# Antibody Fv designs against an HPt domain-containing protein

An aspartate on a helix of the target, an HPt domain-containing protein, is the landmark of this site: the starting antibody meets it with arginines and a tyrosine. Around it lie glutamates, an arginine and, farther along, a patch of aliphatic and aromatic side chains. All structures and outcomes here are computed predictions, and none has been tested experimentally.

Target sequence: MRTFDLIRDAVLPEFRERVADYLVEYEQVLGDSSADPQSLRIAAYQLRGYLRGLNTTRVLGMADWEELDRRVLETWLTRTPVKHSNNPQYQGAGSAPLLAAR

Starting Fv: VH: QVQLVQSGAEVKKPGSSVKVSCKASGGSFDNSAINWVRQAPGQGLEWMGGINNLFNLRNYAQKFQGRVTITADKSTSTAYMELSSLRSEDTAVYYCARNNEGFPLRFYGMRVWGQGTTVTVSS VL: QSVLTQPPSASGTPGQRVTISCSGSSSNDRPRRINWYQQLPGTAPKLLIYDHDDRPSGVPDRFSGSKSGTSASLAISGLQSEDEADYYCAARDYSRKALVFGGGIKLTVL

Here is the predicted structure of the unmutated complex.
């Protein structure tokens, strides 16, 4: 998967083995078209946290982190707003939805 | 303290199935991975498959693909391994094992092992 | 399918240092991480070393691990009679999302 190849190539060489090992299950979940939406969401947010940690420790550079974080968000977390016809968490004008992505 | 307790020994006929249980106590079962490893008499260790309980991901060794089913019941903290179409060469001790405490998403570093379940396949 | 090769046996005398090897095939493109297990007769395996050289709590520091390329070594210093056991290396096969054990090595303490 292109995003995971980019992550593996972007980290400092001495960390590539550990990062690749960490990513195996994330790539399996996030690349599975039959995975349930909650597992995809958990995996995507955990991956974003991991990338941020790699950035804060300088294993992943700032520019690479910004691009990779954007790719994760756009690929697995950005979508058409969820229709919740009976969900009280959706509010009208003047309030941000608690569950809707922005 | 994490412990894994397996179901008792079984004697099976060729062509039947066996389902071994592995009950976990202590630690977080929901954030763990459980692996299944067997050992035929006088032979080495052989990984059969495992389950990542957080994502409900299952992976199987190619040799067992199609014959093995690994499941988990989070409400009872119990993992299961079912092996079907048993043959005499499936006679072995079957172990469950849990990843070390540092990273529940990894399959390597199995620190906690069950006591083993002997399965004998004979006509 | 990845293969981990171990010699079938090794021996040493009490007090000595013994090194046990594990060689991997480089048929896949992904890095490997090596773990070591000890199996005493009639018992479940026990984790000795994970991630090449990390030692779990409760494992004596006379057990140490190292890695060079696709090869790994387990060293046992101050060899004791209770170290007579089978030793297995294990690694992750990323191409098949699987775990692979070496064939095991029987260590005899003379």

Numbering runs sequentially along each chain, without an antibody scheme. Binder residues carry VH or VL, and unprefixed residues belong to the target. At the start, the VL loops face the charged group of E17, R18 and D21, while CDR-H2 covers Y26, V29, I42 and A43. Each design is made from, and compared with, the best design so far.

1. VH F107S, in CDR-H3, leaves the prediction essentially unchanged. Neither the phenylalanine nor the serine keeps a steady contact with the target, so the ring seems to contribute little in this pose. The starting design stays.

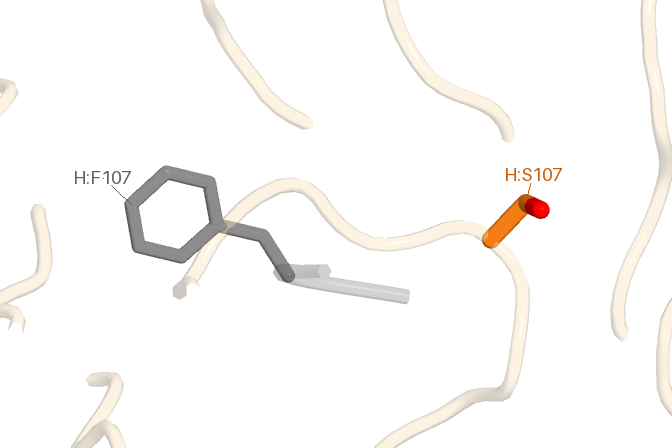
VH F107S, with the old side chain gray and the new one orange; target residues, blue in close-ups, are too distant to be drawn here. The close-ups each come from a single predicted structure, whose polar contacts are dashed; the text follows the consensus of the predictions, so the two can differ.

2. VH F55L, in CDR-H2, comes out about level. The pose shifts: leucine keeps the ring's contacts with Y26, V29 and A43, gives up I42, and adds E25 and a backbone hydrogen bond with S39. Gains and losses may cancel, and the replacement is not kept.

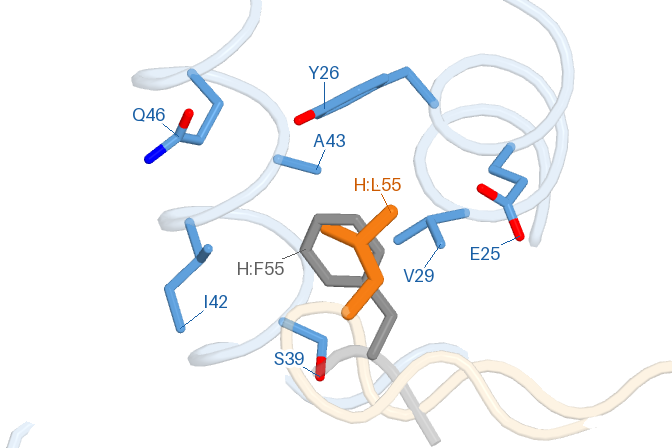
VH F55L among target residues E25, Y26, V29, S39, I42 and A43.

3. VL R33L/P56A is a far better predicted binder and becomes the best design so far. The CDR-L1 arginine forms a salt bridge with D21 but also sits close to the like charge of R18. Leucine still lies against E17, R18 and D21 without that repulsion, and VL R92 now rests against D21 too. VL position 56, in CDR-L2, has no steady contact either way, so the leucine is the likelier cause, though it is not tested alone. Both replacements carry forward.

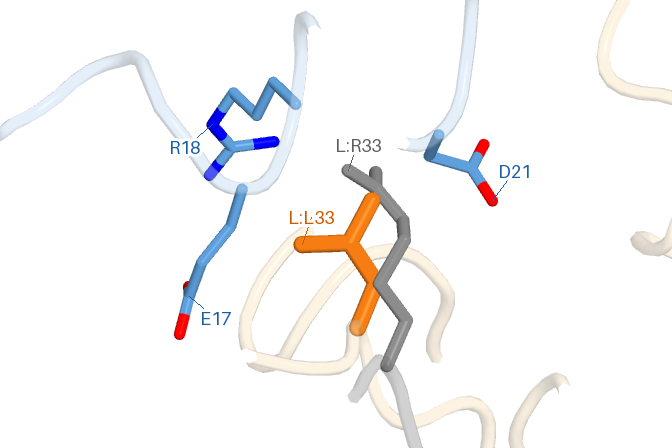
VL R33L beside target residues E17, R18 and D21.

4. VH Y108F/VL L33N comes out behind in the prediction. Asparagine hydrogen-bonds to D21 but gives up the leucine's broad contact across E17, R18 and D21, and VL P31 and VL H52 let go of E17. In CDR-H3, phenylalanine loses the tyrosine's contact with D21. Either replacement could be responsible.

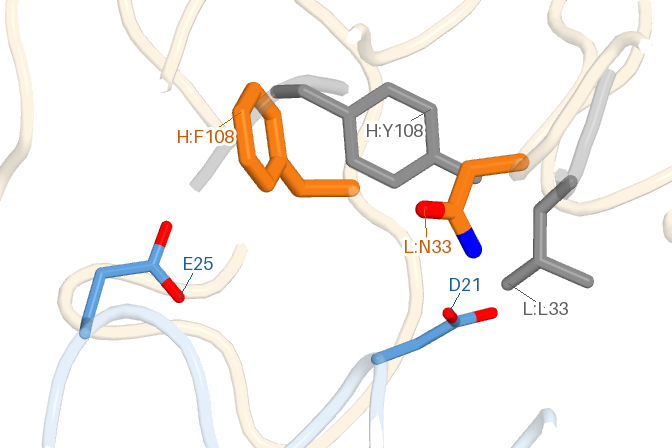
VH Y108F/VL L33N with target residues D21 and E25.

5. For VL P31K/H52K, the predicted effect is negative. Lysines near E17 might seem complementary, but neither forms a salt bridge. The CDR-L1 lysine only grazes E17, where proline sits snugly, and the CDR-L2 lysine trades histidine's hydrogen bond to E17 for a positive charge near R18, which is probably repulsive.

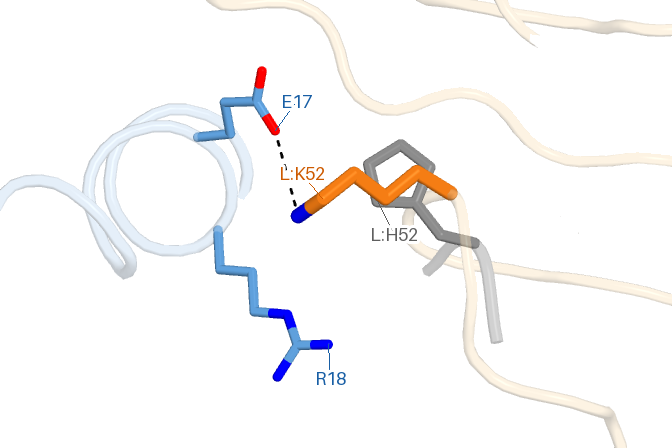
VL H52K near target residues E17 and R18.

6. VL R92H, in CDR-L3, is far less likely to bind, by the model. The arginine forms salt bridges with D21 and E25, hydrogen-bonds to the D21 backbone and lies against V24. Histidine, shorter and mostly neutral, keeps only V24. VH N52 and VH R106 pick up E25, but apparently cannot substitute for a long cation spanning these acids.

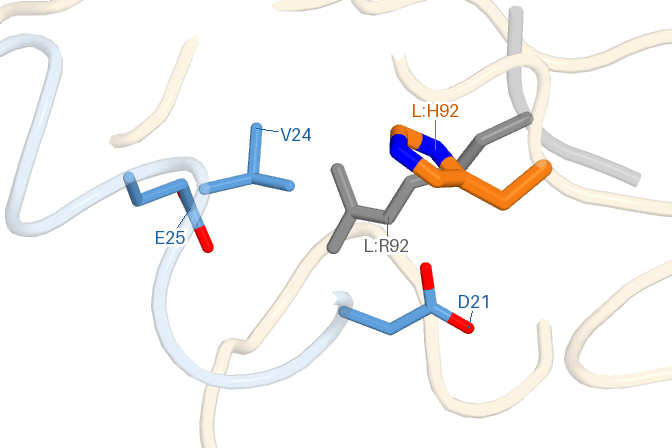
VL R92H with target residues D21, V24 and E25.

7. VH N56F/VL H52W is a poorer predicted binder. In CDR-H2, asparagine's hydrogen bonds to D36 and S39 vanish, and phenylalanine finds nothing in return. Tryptophan touches E17 but lacks the histidine's hydrogen bond. Both exchange a polar interaction for bulk, and their costs cannot be separated.

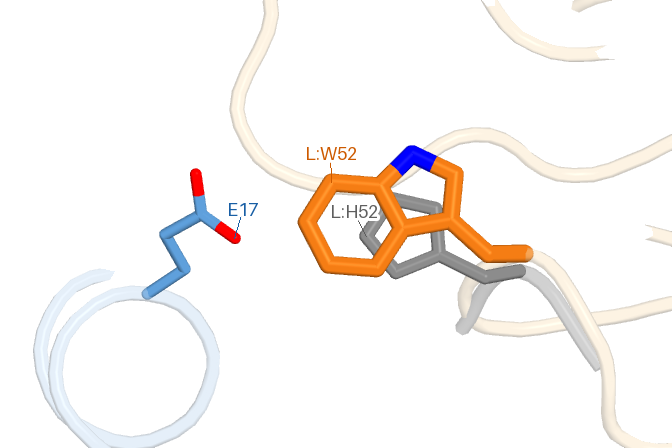
VL H52W next to target residue E17.

8. VH N52Y, in CDR-H2, falls behind in the prediction. Asparagine only brushes E25, and tyrosine makes no lasting contact. The effect may be indirect: VH F55 leaves E25 and Y26 for S39, while VH L105 moves onto them, suggesting that the larger ring disturbs its neighbours.

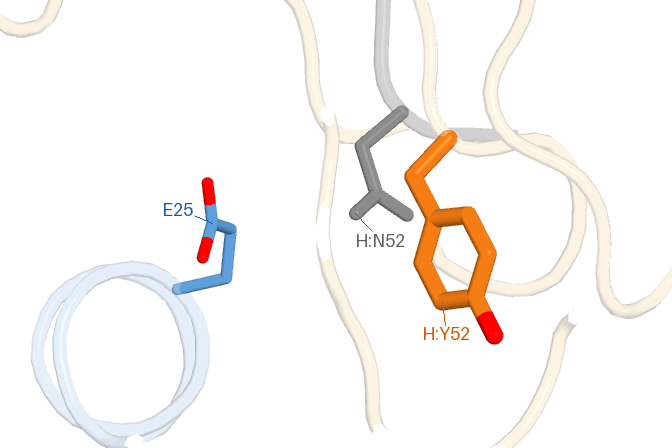
VH N52Y near target residue E25.

9. With VH F107P/VL K97R, the model makes binding less likely. In CDR-L3, arginine rests against Q28 just as lysine does. In CDR-H3, the phenylalanine, which by now contacts E25, gives way to a proline that hardly reaches D21. That loss, or proline's constraint on the backbone, is a plausible cause, though neither replacement is isolated.

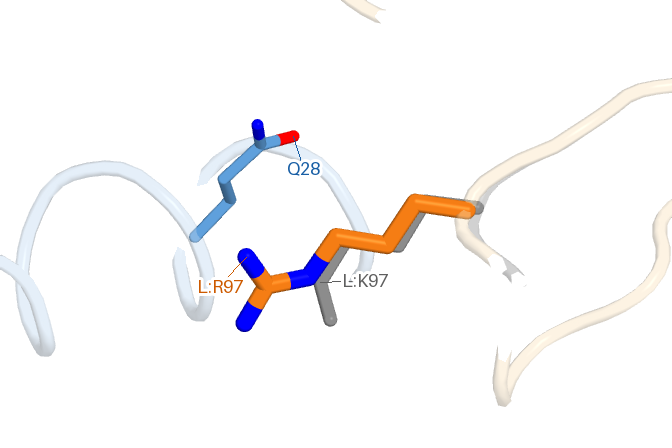
VL K97R beside target residue Q28.

10. The predicted effect of VH R106F, in CDR-H3, is negative. This arginine lies near R18 but forms a salt bridge with D21, which phenylalanine merely skims. Here, relieving the repulsion seems not to repay the lost ion pair, perhaps because the ring offers so little packing.

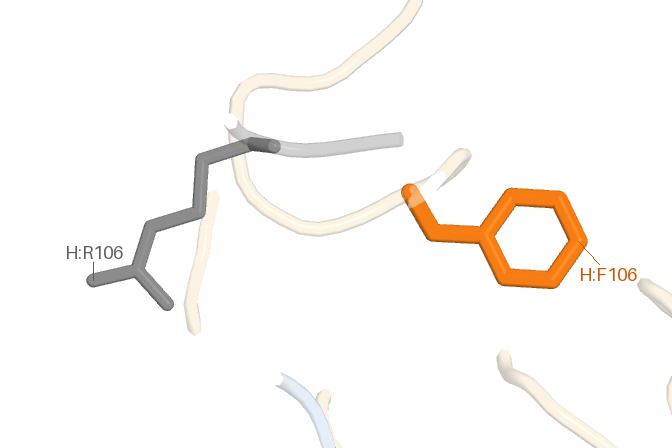
VH R106F, with no target residue close enough to be drawn.

11. VH F107H/VL R32Y comes out behind in the prediction. Histidine loses the phenylalanine's contact with E25, while the CDR-L1 tyrosine is as marginal against E17 as the arginine. VH R106 gains a salt bridge with E25, but VL R92 packs less closely on D21. The cost cannot be assigned to either replacement.

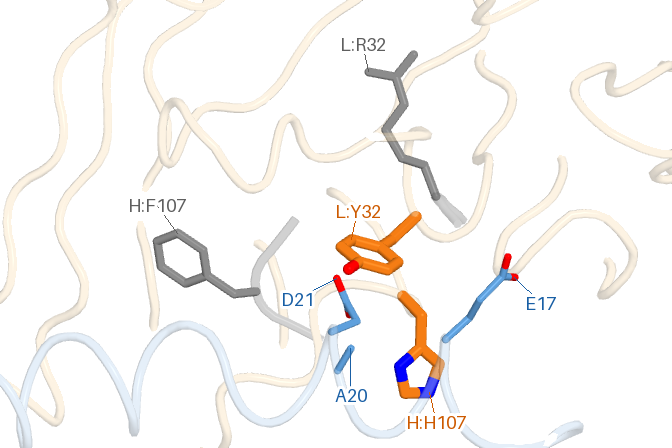
VH F107H/VL R32Y with target residues E17, A20 and D21.

12. VH L54T/L57V is a far poorer predicted binder. Both CDR-H2 leucines become shorter, beta-branched residues: threonine loses I42, and valine keeps Q28 but loses E25 and V29. VH F55 also slips off E25 and Y26. Together the replacements appear to strip away much of this loop's hydrophobic contact.

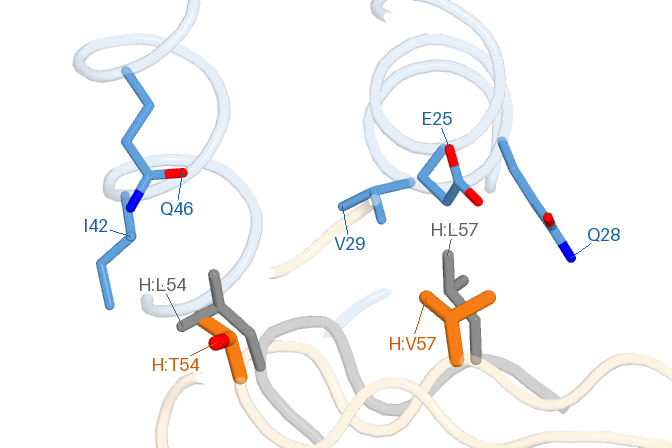
VH L54T/L57V facing target residues E25, Q28, V29 and I42.

13. VL L33Y is less likely to bind, by the model. Tyrosine keeps R18 and D21 but loses E17, as do VL P31, VL H52 and the framework residue VL K67. New salt bridges, from VL R32 to E17 and VH R106 to E25, do not make up the difference. The ring is probably too large to preserve the arrangement around E17.

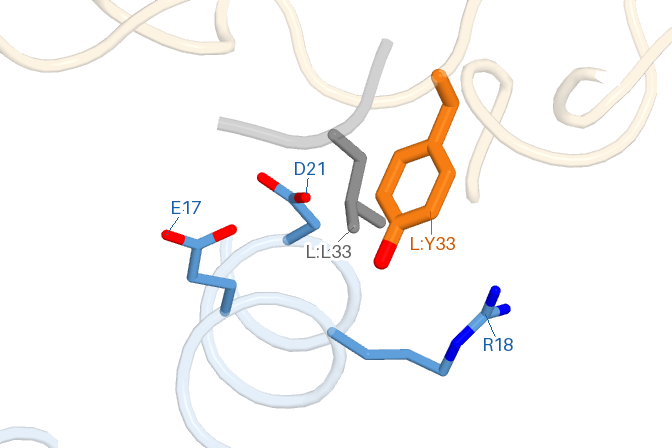
VL L33Y against target residues E17, R18 and D21.

14. VH F55L/R106K makes no appreciable difference to the prediction. Leucine retains E25, Y26, V29 and A43 and adds the backbone hydrogen bond with S39. Lysine preserves the salt bridge with D21 without the close approach to R18. These seemingly helpful changes bring no net gain, and the pair is not kept.

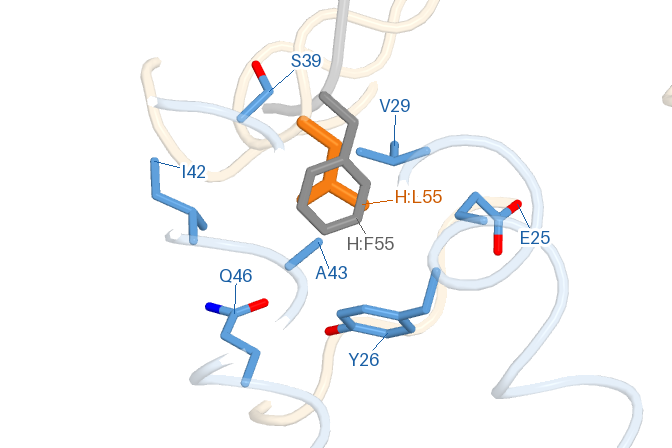
VH F55L with target residues E25, Y26, V29, S39 and A43.

15. VH L54G has a negative predicted effect. The leucine's contact with I42 disappears, and no other contact changes. This suggests that the hydrophobic contact matters in itself, although glycine may also loosen the loop.

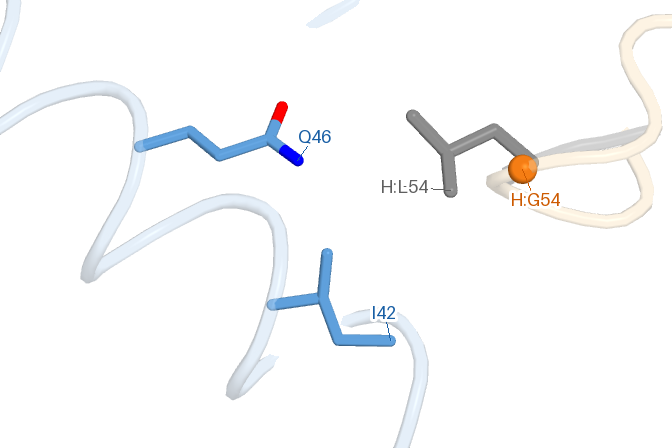
VH L54G near target residues I42 and Q46.

16. VH F55L, on its own, comes out ahead in the prediction and is carried forward. Leucine again holds E25, Y26, V29 and A43 and adds the backbone hydrogen bond with S39. This time CDR-H3 gains as well: VH F103 reaches Y50, and VH L105 makes a backbone hydrogen bond with Y26. The same replacement is neutral in designs 2 and 14, so its benefit seems to depend on the VL changes of design 3 and to be offset by VH R106K.

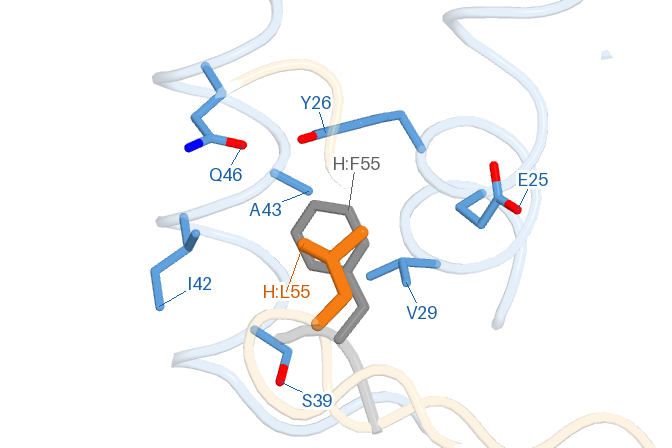
VH F55L amid target residues E25, Y26, V29, S39 and A43.

17. VH F107M is a better predicted binder and becomes the best design so far. Methionine lies against E25 as phenylalanine does, while a backbone hydrogen bond with that residue is lost. A flexible side chain may fit more easily, but the contacts do not explain the gain.

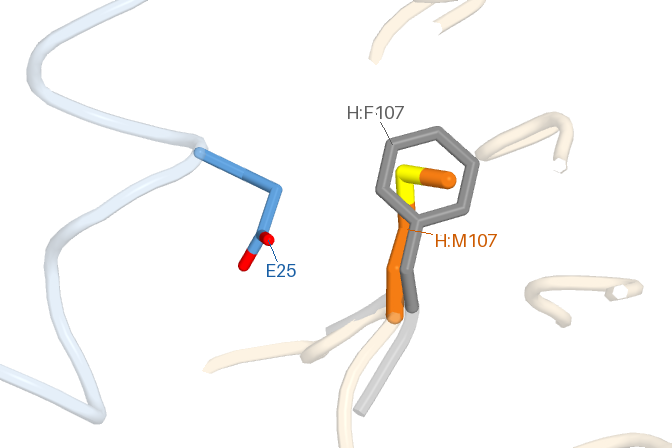
VH F107M beside target residue E25.

18. VH F103L, in CDR-H3, finishes about level in the prediction and is not kept. Leucine retains Q46 but loses G49 and Y50, which suggests that the ring's extra reach adds little.

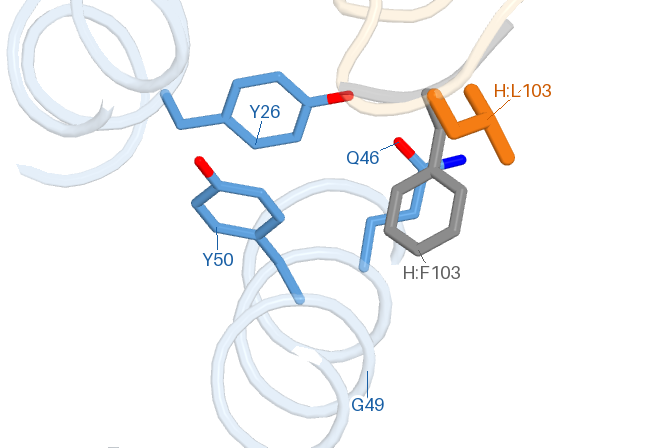
VH F103L with target residues Y26, Q46, G49 and Y50.

The overall best is design 17, which carries VH F55L/F107M and VL R33L/P56A. It is a far better predicted binder than the start, and its interface is modelled with confidence.

Final Fv: VH: QVQLVQSGAEVKKPGSSVKVSCKASGGSFDNSAINWVRQAPGQGLEWMGGINNLLNLRNYAQKFQGRVTITADKSTSTAYMELSSLRSEDTAVYYCARNNEGFPLRMYGMRVWGQGTTVTVSS VL: QSVLTQPPSASGTPGQRVTISCSGSSSNDRPRLINWYQQLPGTAPKLLIYDHDDRASGVPDRFSGSKSGTSASLAISGLQSEDEADYYCAARDYSRKALVFGGGIKLTVL

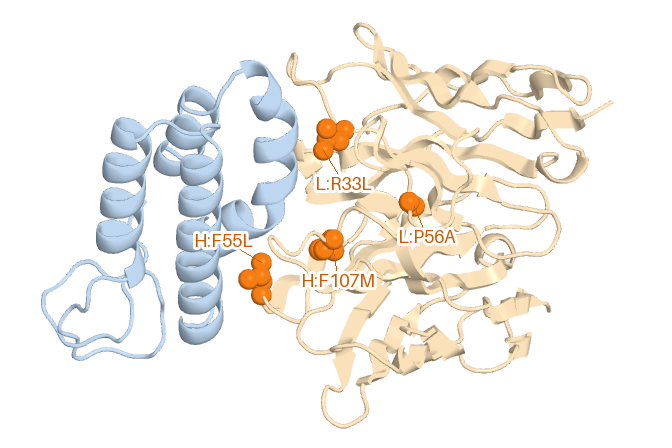
The whole final complex, with the target pale blue, the binder pale orange and the side chains that differ from the start as orange spheres.

On the charged side of this site, the predictions favor long cations that reach the acids: above all VL R92, spanning D21 and E25, and also VH R106 at D21. At VL position 33, close to R18, they favor a neutral, medium-sized leucine; designs with arginine, asparagine or tyrosine there fare worse. Hydrogen bonds from VL H52 to E17 and VH N56 to D36 look worth keeping, though that evidence comes from paired replacements.

On the hydrophobic side, they favor leucines at VH positions 54, 55 and 57, covering I42, Y26, V29 and A43, with the advantage at VH 55 depending on context. Methionine is preferred at VH 107, against E25, while VH 103 tolerates leucine. They argue against shortening the CDR-H2 leucines, placing an unpaired positive charge near R18, and putting large aromatic rings in place of the smaller polar residues at VH 52, VH 56 and VL 52.